Mutating an antibody Fv against ferrous iron transport protein A

The site on ferrous iron transport protein A, from PVC group bacteria, posed a mixed chemical problem. Leucines and valines on its helical and strand surfaces lay beside arginines and glycine-containing loops, so a binder had to cover nonpolar side chains without leaving charges or backbone groups buried and unpaired.

Target sequence: MTTVHHSHQTHHPAPHHAGVPLTHTRPGQRIRVIAVDAGHALVARLCALGLTPGITAEVVAVGAGPVVLNVMGSRIVLGHGMADQVRVRLAPVASPAR

Starting Fv: VH: QVQLVQSGAEVKKPGSSVKVSCKASGGSLKYSTISWVRQAPGQGLEWMGWIFIEDILINYAQKFQGRVIITADESSNTAYMELNSLKSEDTAVYYCAKSTLQPLLEGVYILTFEFEIWGQGTMVTVSS VL: DIVLTQTPLSLPVSLGDQASISCRSSQSVLDSNGNREFHWYLQKPGQSPKLLIYKTSNRASGVPDRFSGSGSGTDFTLKISRVEAEDLGVYFCSQDYFPLTETFGAGTKLELK

Predicted starting complex, target first:
Amino acid sequence: MTTVHHSHQTHHPAPHHAGVPLTHTRPGQRIRVIAVDAGHALVARLCALGLTPGITAEVVAVGAGPVVLNVMGSRIVLGHGMADQVRVRLAPVASPAR
Amino acid sequence: QVQLVQSGAEVKKPGSSVKVSCKASGGSLKYSTISWVRQAPGQGLEWMGWIFIEDILINYAQKFQGRVIITADESSNTAYMELNSLKSEDTAVYYCAKSTLQPLLEGVYILTFEFEIWGQGTMVTVSS
Amino acid sequence: DIVLTQTPLSLPVSLGDQASISCRSSQSVLDSNGNREFHWYLQKPGQSPKLLIYKTSNRASGVPDRFSGSGSGTDFTLKISRVEAEDLGVYFCSQDYFPLTETFGAGTKLELK
Repeated sequence: MTTVHHSHQTHHPAPHHAGVPLTHTRPGQRIRVIAVDAGHALVARLCALGLTPGITAEVVAVGAGPVVLNVMGSRIVLGHGMADQVRVRLAPVASPAR
Repeated sequence: QVQLVQSGAEVKKPGSSVKVSCKASGGSLKYSTISWVRQAPGQGLEWMGWIFIEDILINYAQKFQGRVIITADESSNTAYMELNSLKSEDTAVYYCAKSTLQPLLEGVYILTFEFEIWGQGTMVTVSS
Repeated sequence: DIVLTQTPLSLPVSLGDQASISCRSSQSVLDSNGNREFHWYLQKPGQSPKLLIYKTSNRASGVPDRFSGSGSGTDFTLKISRVEAEDLGVYFCSQDYFPLTETFGAGTKLELK
């Protein structure tokens, strides 16, 4: 029944993510990148920085448009035009491993 | 090389406000973190806040939250720090300092806080 | 909040002495990358602060090789192998990784005996 609803729509395949824009996160949250809603050139640039779908990061700061992430120890600023193109979902806080 | 030139000394009454300017020459502030740091007479350095000018990202020290306003004007290549509700303990030299961001891609930068360029300081005296 | 504790607060020396200044962070500064974002500044009398050492051990441009920095975790050290007159002043450590804030130590005054 539900799979029949998906066949032969006039749009592209259904989005495989629901997440929120990176700009709607708060400092201290851990997030997982779900998708980059942008052209191929921007996706390639973000992937080169390690911001690929599936990667986790910590939100360090959220400005009026830019977002600062901690990605594997680097504090990376994504400017407003770029931060809006990244969709994320909250990730669980990892248990301490010591 | 970029130089930071600050506005001149000011004498203020308690309860008033002061706005210190920090103008860059020899380069743009666009790819900069500007930090504001003050030093009371005979005392150490006290961080007040910083601004990343490219997209107006700002962070304030908790002690100054609600009293300090840090802004920038890209067209004049100038950063500003405004401190409101002045008290005698706000008497200090106020510095701006610049760190250059490491660009990775257009619109993506690594934040740095290595302040290699400092303004000359602005003495603000608050006296009744 | 992070507190940086510098010791000593005053360091009397003779010219030519070796000097050592310590800075300890109240919390581990290890975020996910074990960061080393500690810096050292010198403020000479009547001057603005000047960056000496960045990222624990890197000398800033124009800083003589008699200055060296080291440390990890919570404990950091600045050493001067042979103090010269132009080295006199107040030394500040700073940290900038937690959480997008700057913190300064109280300063160490290097002065002649």

All structures and effects on binding were a prediction model's estimates, not measurements. Numbering ran sequentially along each chain. Binder residues are marked VH or VL, and unmarked residues are the target's.

Candidate 1. VH Leu105, which lay against Arg45 and Leu49, was changed to Ser; VH Phe113, grazing Arg75, to Tyr; and VL Ser32, without a steady contact, to Phe. Together these appeared to impair predicted binding severely. No reliable pose emerged. Loss of the leucine's nonpolar surface was one plausible cause.

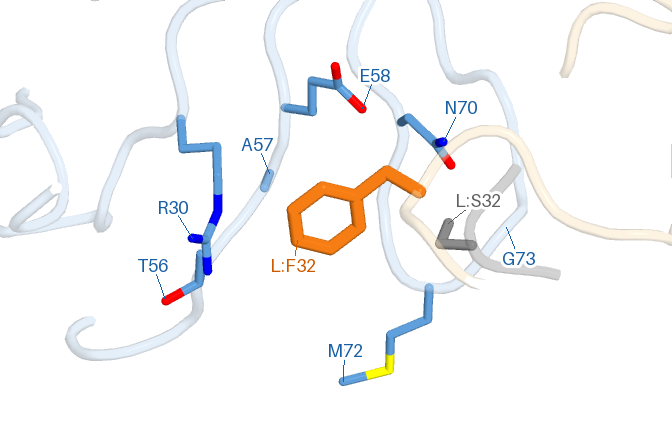
VL Ser32 to Phe, with the old side chain gray, the new one orange, and target residues including Asn70, Met72 and Gly73 blue. Throughout, dashed lines are the polar contacts of just the one model drawn; the text follows the consensus of the predictions, so the two can differ.

Candidate 2. VH Leu57 to Gln, VH Leu111 to Gln and VL Asn33 to Leu altered residues resting respectively on Pro66, on Val68 and Val77, and on Gly73. Under this variant, interaction was predicted to be strongly disfavoured. The complex could not be placed confidently. Polar amides probably suited those nonpolar patches poorly, and leucine could not replace the asparagine's hydrogen bond to Gly73.

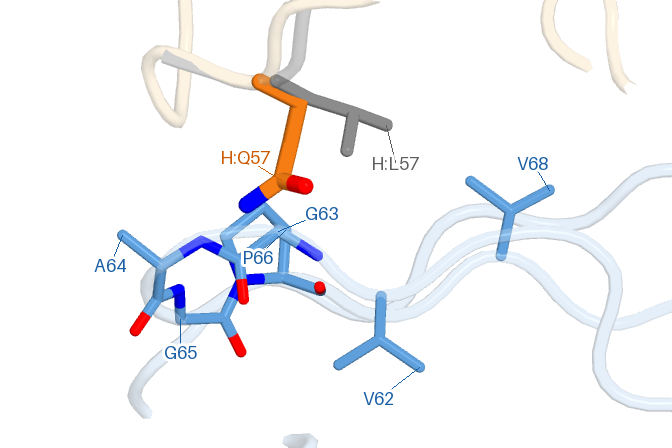
VH Leu57 to Gln, laid onto the earlier pose, near Val62, Pro66 and Val68.

Candidate 3. VH Leu105 to Arg, beside Arg45 and Leu49, was paired with VH Leu111 to Phe, over Val68 and Val77. Against the target, the pair made for a far worse predicted binder. With no dependable pose, charge repulsion from Arg45 and crowding by the ring both remained conjectures.

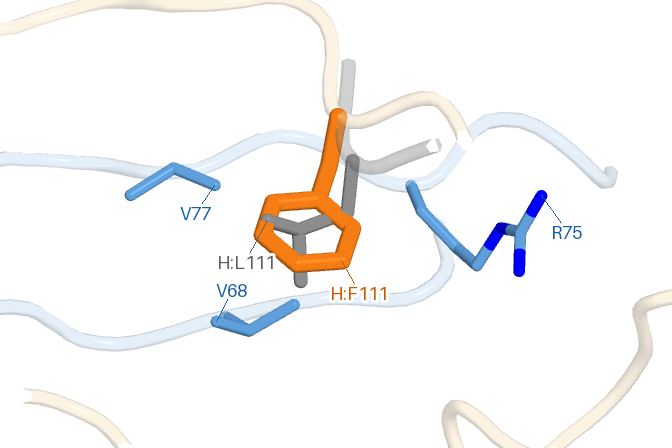
VH Leu111 to Phe, with Val68, Arg75 and Val77.

Candidate 4. VH Leu104, touching Leu49, became Ser, and VH Gly107, hydrogen-bonded backbone to backbone with Gly79, became Lys. The mutations appeared to leave predicted binding about the same. The Gly79 bond, which needed no side chain, survived. VH Ser104 only brushed Arg45, while VH Val108 shifted from Leu49 to Leu46 and VL Asn33 reached Met72, perhaps compensating.

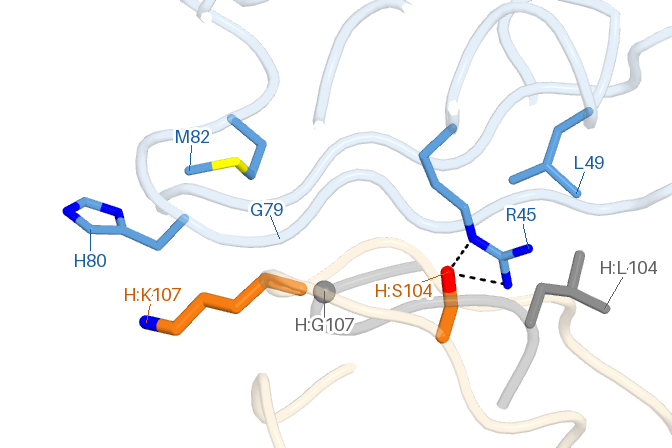
VH Gly107 to Lys and VH Leu104 to Ser, with Arg45, Leu49 and Gly79.

Candidate 5. VL Ser32, which had no lasting target contact, was changed to Asn. Under this variant, modelled interaction was essentially unaffected. The asparagine found no steady partner either.

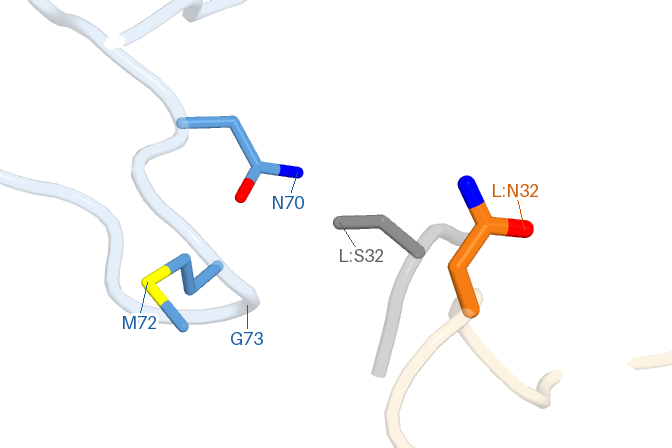
VL Ser32 to Asn, near Asn70, Met72 and Gly73.

Candidate 6. VH Val108, nestled against Leu49, Leu78 and Met82, became Tyr; VH Phe113, skimming Arg75, became Trp; and VL Asp96, which held Arg75 by a salt bridge and through its backbone, became Trp. These made for a much poorer binder in the model. No trustworthy pose resulted, possibly because the larger rings did not fit.

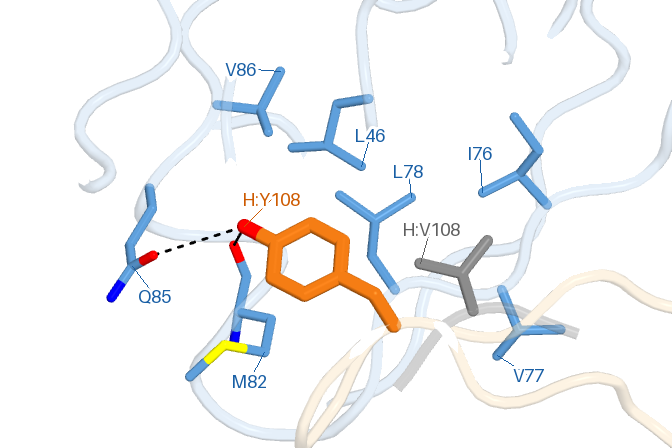
VH Val108 to Tyr, with Leu46, Leu78 and Met82.

Candidate 7. VH Glu106, lightly touching Arg45 and Met82, became Pro, and VL Tyr97, lightly touching Arg75, became Ala. This appeared to have little effect on computed binding. The proline still grazed Met82, and the alanine made no steady contact. VL Asp96 lost its salt bridge to Arg75, suggesting that this bridge alone was not decisive.

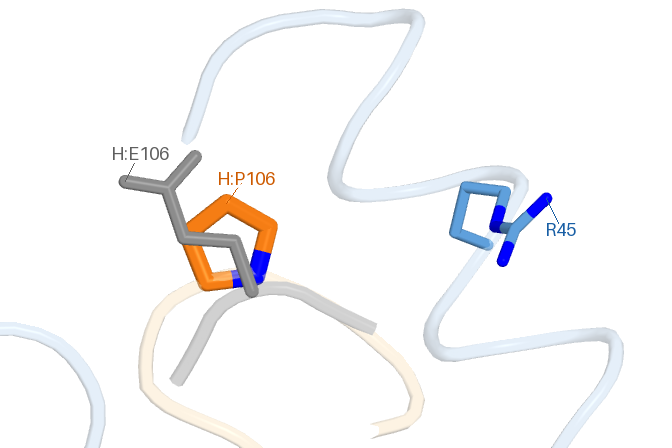
VH Glu106 to Pro, beside Arg45.

Candidate 8. VH Ile110, in marginal contact with Arg75, was changed to Leu, and VL Asp31, with no steady partner, to Met. Under this variant, interaction was predicted to be favoured, and it became the best design so far. VL Met31 settled against Gly73 and Arg75, VH Leu110 only brushed Ser74 and Arg75, and VH Val108 left Leu49. The long, flexible methionine probably added useful packing, although neither mutation was tested alone.

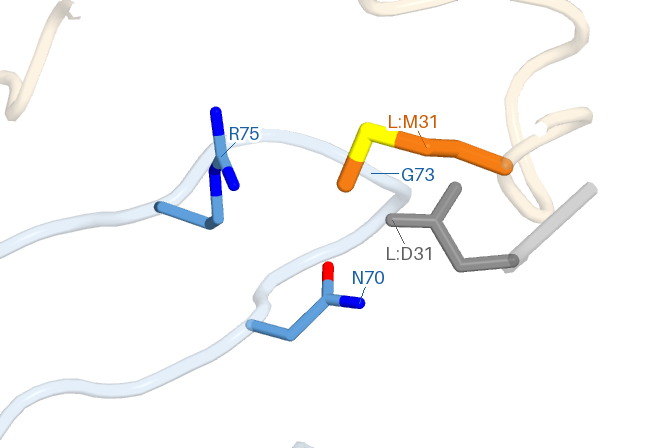
VL Asp31 to Met, with Asn70, Gly73 and Arg75.

Candidate 9. VH Phe52 to Tyr and VH Leu104 to Thr altered the contacts with Val77 and Leu49, respectively. Compared with the new best design, they made for a far weaker predicted binder. The pose was uncertain. Since serine had been tolerated at VH position 104, suspicion fell more on the tyrosine's added hydroxyl near nonpolar Val77.

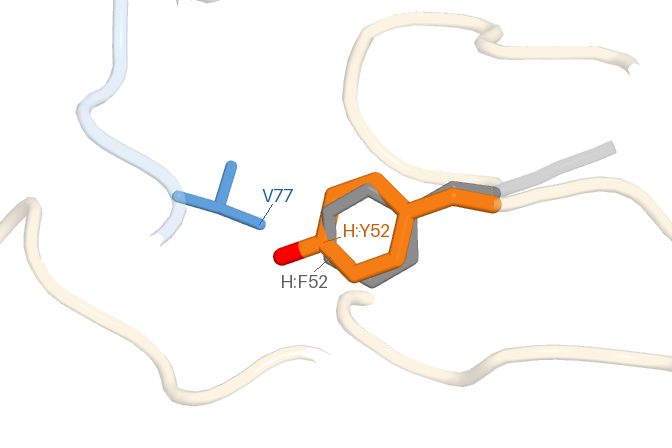
VH Phe52 to Tyr, beside Val77.

Candidate 10. VH Gly107, bonded to the Gly79 backbone, became Val; VH Val108, on Met82, became Met; and VH Phe113, now against Arg75, became Tyr. The set appeared to impair modelled binding greatly. No pose was reliable. Earlier candidates that enlarged VH Val108 or VH Phe113 had fared similarly, hinting at limited room without singling out either position.

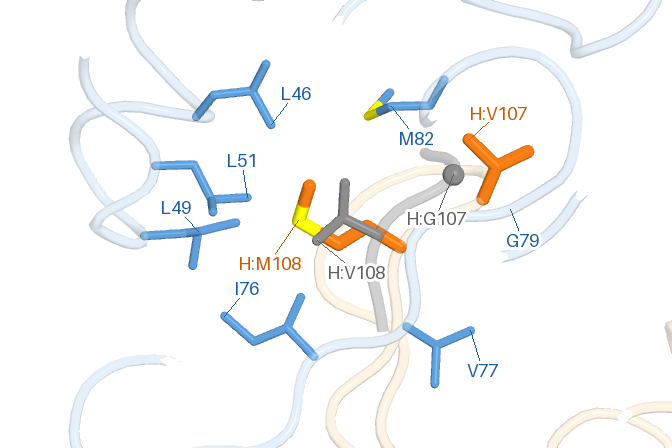
VH Val108 to Met and VH Gly107 to Val, with Leu46, Leu49, Gly79 and Met82.

Candidate 11. VL Tyr97, at the edge of Arg75, was changed to Trp. Under this variant, interaction was expected to be about the same. The larger ring likewise only grazed Arg75, so its extra surface apparently went unused.

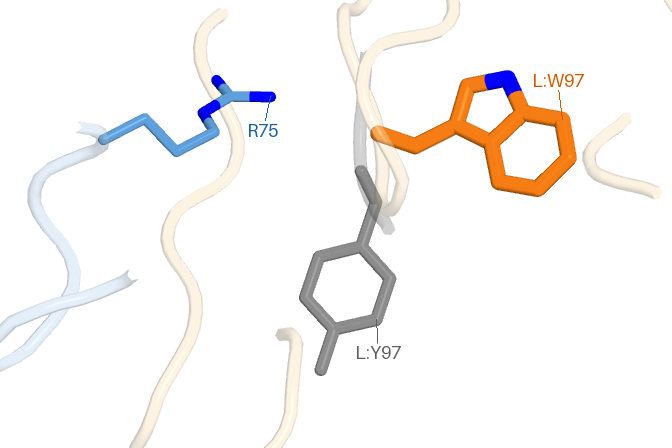
VL Tyr97 to Trp, beside Arg75.

Candidate 12. VH Leu104, on Leu49, became Gly, and VL Asp96, the charged partner of Arg75, became Tyr. Against the target, this made for a far worse computed binder. The glycine had no steady contact, VH Leu105 lost Leu49, and VH Val108 gained Leu46. The tyrosine lay against Arg75 with neither the salt bridge nor the backbone hydrogen bond. Losing both polar links, loosening CDR-H3, or the two together could have been responsible.

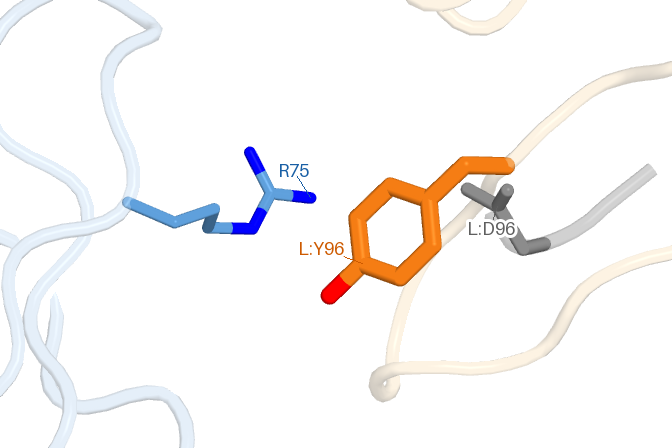
VL Asp96 to Tyr, beside Arg75.

Candidate 13. VH Asp55, on Pro66, became Val; VH Leu105, on Arg45, Leu46 and Leu49, became Phe; and VL Phe98, without a steady contact, became Glu. These appeared to improve predicted binding, and all were carried forward. VH Phe105 kept the leucine's partners and reached Leu42. VH Val55 stayed on Pro66 as VH Leu57 left it, VL Glu98 brushed Arg75, and VL Pro99 met Val60. Fuller coverage of the helix's leucines was a likely contributor, but the credit could not be divided.

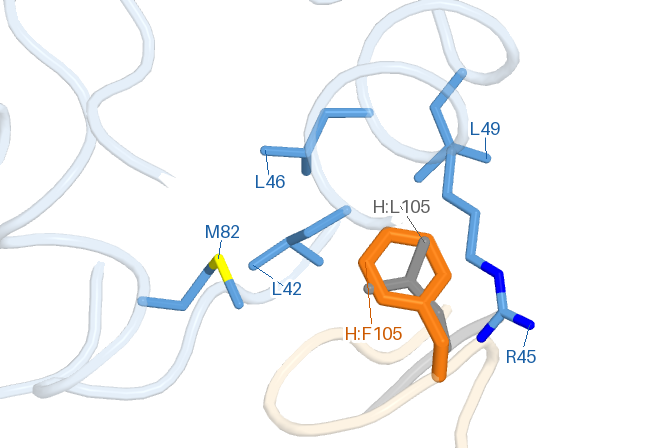
VH Leu105 to Phe, with Leu42, Arg45, Leu46 and Leu49.

Candidate 14. VH Phe52, which rested on Val77, was changed to Ile. Under this variant, interaction was predicted to be strongly favoured, making it the best design so far. The isoleucine itself only skimmed Val68 and Val77, but VH Val55 now reached Val77 and VH Val108 reached Leu78. A smaller side chain that remained nonpolar seemingly let other residues seat more closely.

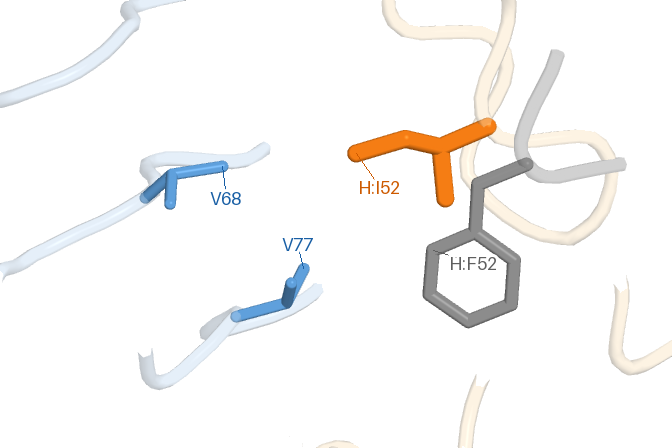
VH Phe52 to Ile, with Val68 and Val77.

Candidate 15. VH Thr33 to Val and VH Ile58 to Thr involved residues with no steady hold on the target. They made for an essentially unchanged predicted binder. Neither new residue engaged. VL Ser32 lost the hydrogen bonds it had by then formed to the Met72 and Gly73 backbones, perhaps offset by VL Asn33 bonding to and lying against Met72.

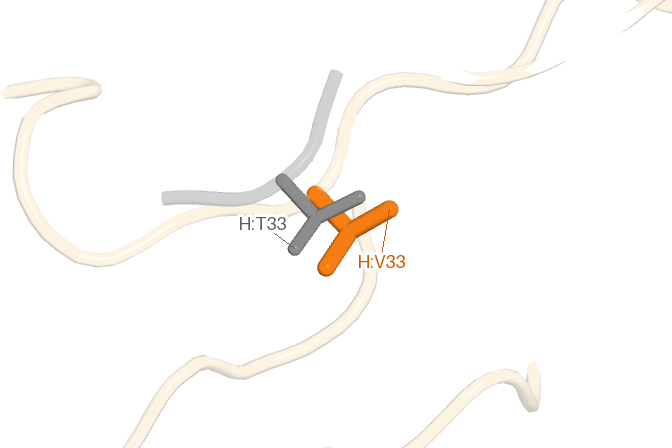
VH Thr33 to Val, with no target residue close enough to draw.

Candidate 16. VL Tyr97, whose backbone now hydrogen-bonded to Arg75, became Pro. This appeared to make little difference to modelled binding. That bond disappeared, as did the one from the VL Asp96 backbone and the contact of VH Leu111 with Val68, while VL Leu100 gained Arg75. The contacts did not explain why these losses cost so little.

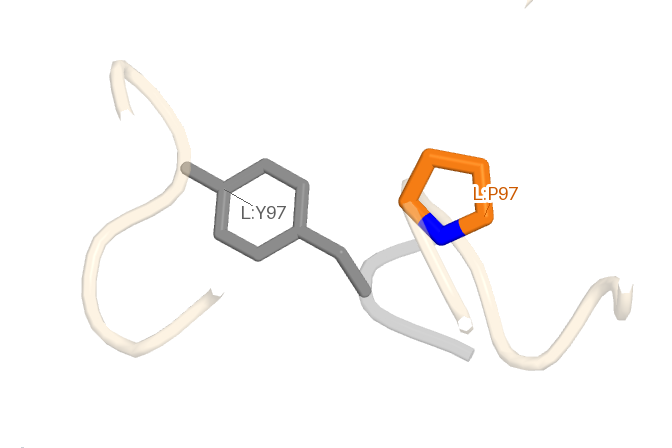
VL Tyr97 to Pro, with the old binder laid onto the new pose and no target residue near enough to draw.

Candidate 17. VH Ile52, skimming Val68 and Val77, and VL Leu100, skimming Pro27 and Val60, both became Asn. Under this variant, interaction was computed to be disfavoured. VL Asn100 hydrogen-bonded to the Val60 backbone, but VH Asn52 made no steady contact, and VL Ser32 and VL Asn33 lost their hold on Gly73. The new bond probably could not repay those losses and the reduced nonpolar surface.

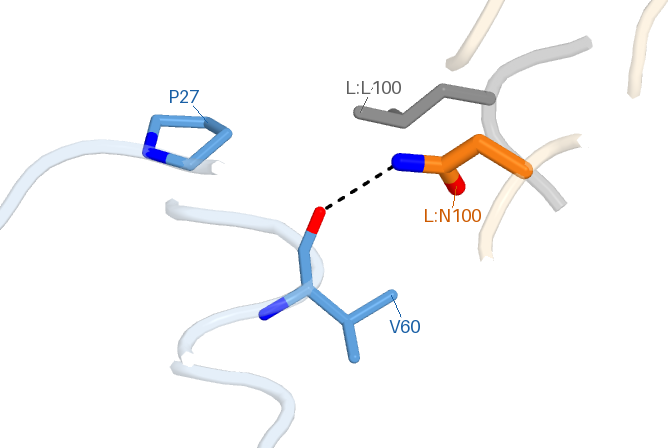
VL Leu100 to Asn, with Pro27 and Val60.

Candidate 18. VH Phe105, spanning Leu42, Arg45, Leu46 and Leu49, became Gln; VH Tyr109, backbone-paired with and resting on Val77, became Leu; and VL Glu98, grazing Arg75, became Gly. Against the target, these made for a far worse predicted binder. VH Leu109 and VL Gly98 kept their predecessors' contacts. VH Gln105 touched and hydrogen-bonded to Arg45 but left the leucines, which seemed the likeliest cause.

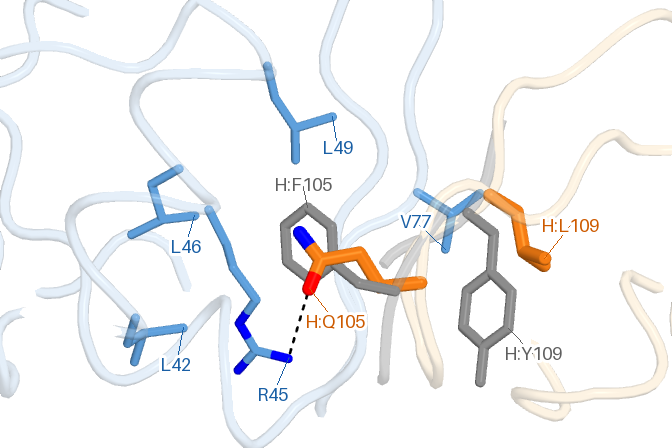
VH Phe105 to Gln and VH Tyr109 to Leu, with Leu42, Arg45, Leu46, Leu49 and Val77.

The best design overall was candidate 14, which had a confidently modelled interface and was predicted to bind far better than the start. It carried VH Phe52 to Ile, VH Asp55 to Val, VH Leu105 to Phe, VH Ile110 to Leu, VL Asp31 to Met and VL Phe98 to Glu.

Final Fv: VH: QVQLVQSGAEVKKPGSSVKVSCKASGGSLKYSTISWVRQAPGQGLEWMGWIIIEVILINYAQKFQGRVIITADESSNTAYMELNSLKSEDTAVYYCAKSTLQPLFEGVYLLTFEFEIWGQGTMVTVSS VL: DIVLTQTPLSLPVSLGDQASISCRSSQSVLMSNGNREFHWYLQKPGQSPKLLIYKTSNRASGVPDRFSGSGSGTDFTLKISRVEAEDLGVYFCSQDYEPLTETFGAGTKLELK

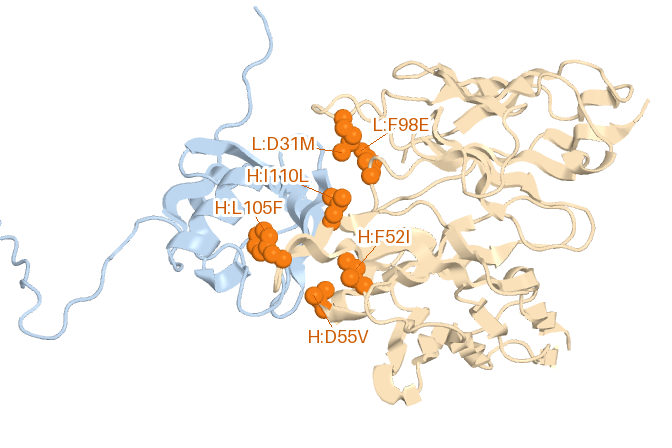
The whole final complex, with the target pale blue, the binder pale orange and side chains that differ from the start as orange spheres.

The predictions favoured a CDR-H3 whose backbone paired with Gly79, Val77 and Arg75 through VH positions 107, 109 and 111, with nonpolar side chains alongside: VH Phe105 across the helix's leucines, compact VH Val108 on Leu78 and Met82, and VH Leu111 on Val68 and Val77. In CDR-H2 they favoured aliphatic residues near Pro66 and Val77, namely VH Val55, VH Leu57 and especially VH Ile52, the only gain traced to a single mutation. Arg75 was enclosed by VH Phe113, the acids VL Glu37 and VL Asp96, and CDR-L3 backbone groups, while VL Met31 and the small polar VL Ser32 and VL Asn33 held the loop around Gly73.

The predictions disfavoured candidates with polar residues at VH positions 52 or 105, larger ones at VH 108 or 113, glutamine or phenylalanine at VH 111, or aromatics at VL 96, although each of these was tried only alongside other mutations. Changes at VL 97 brought neither a clear predicted gain nor a clear loss.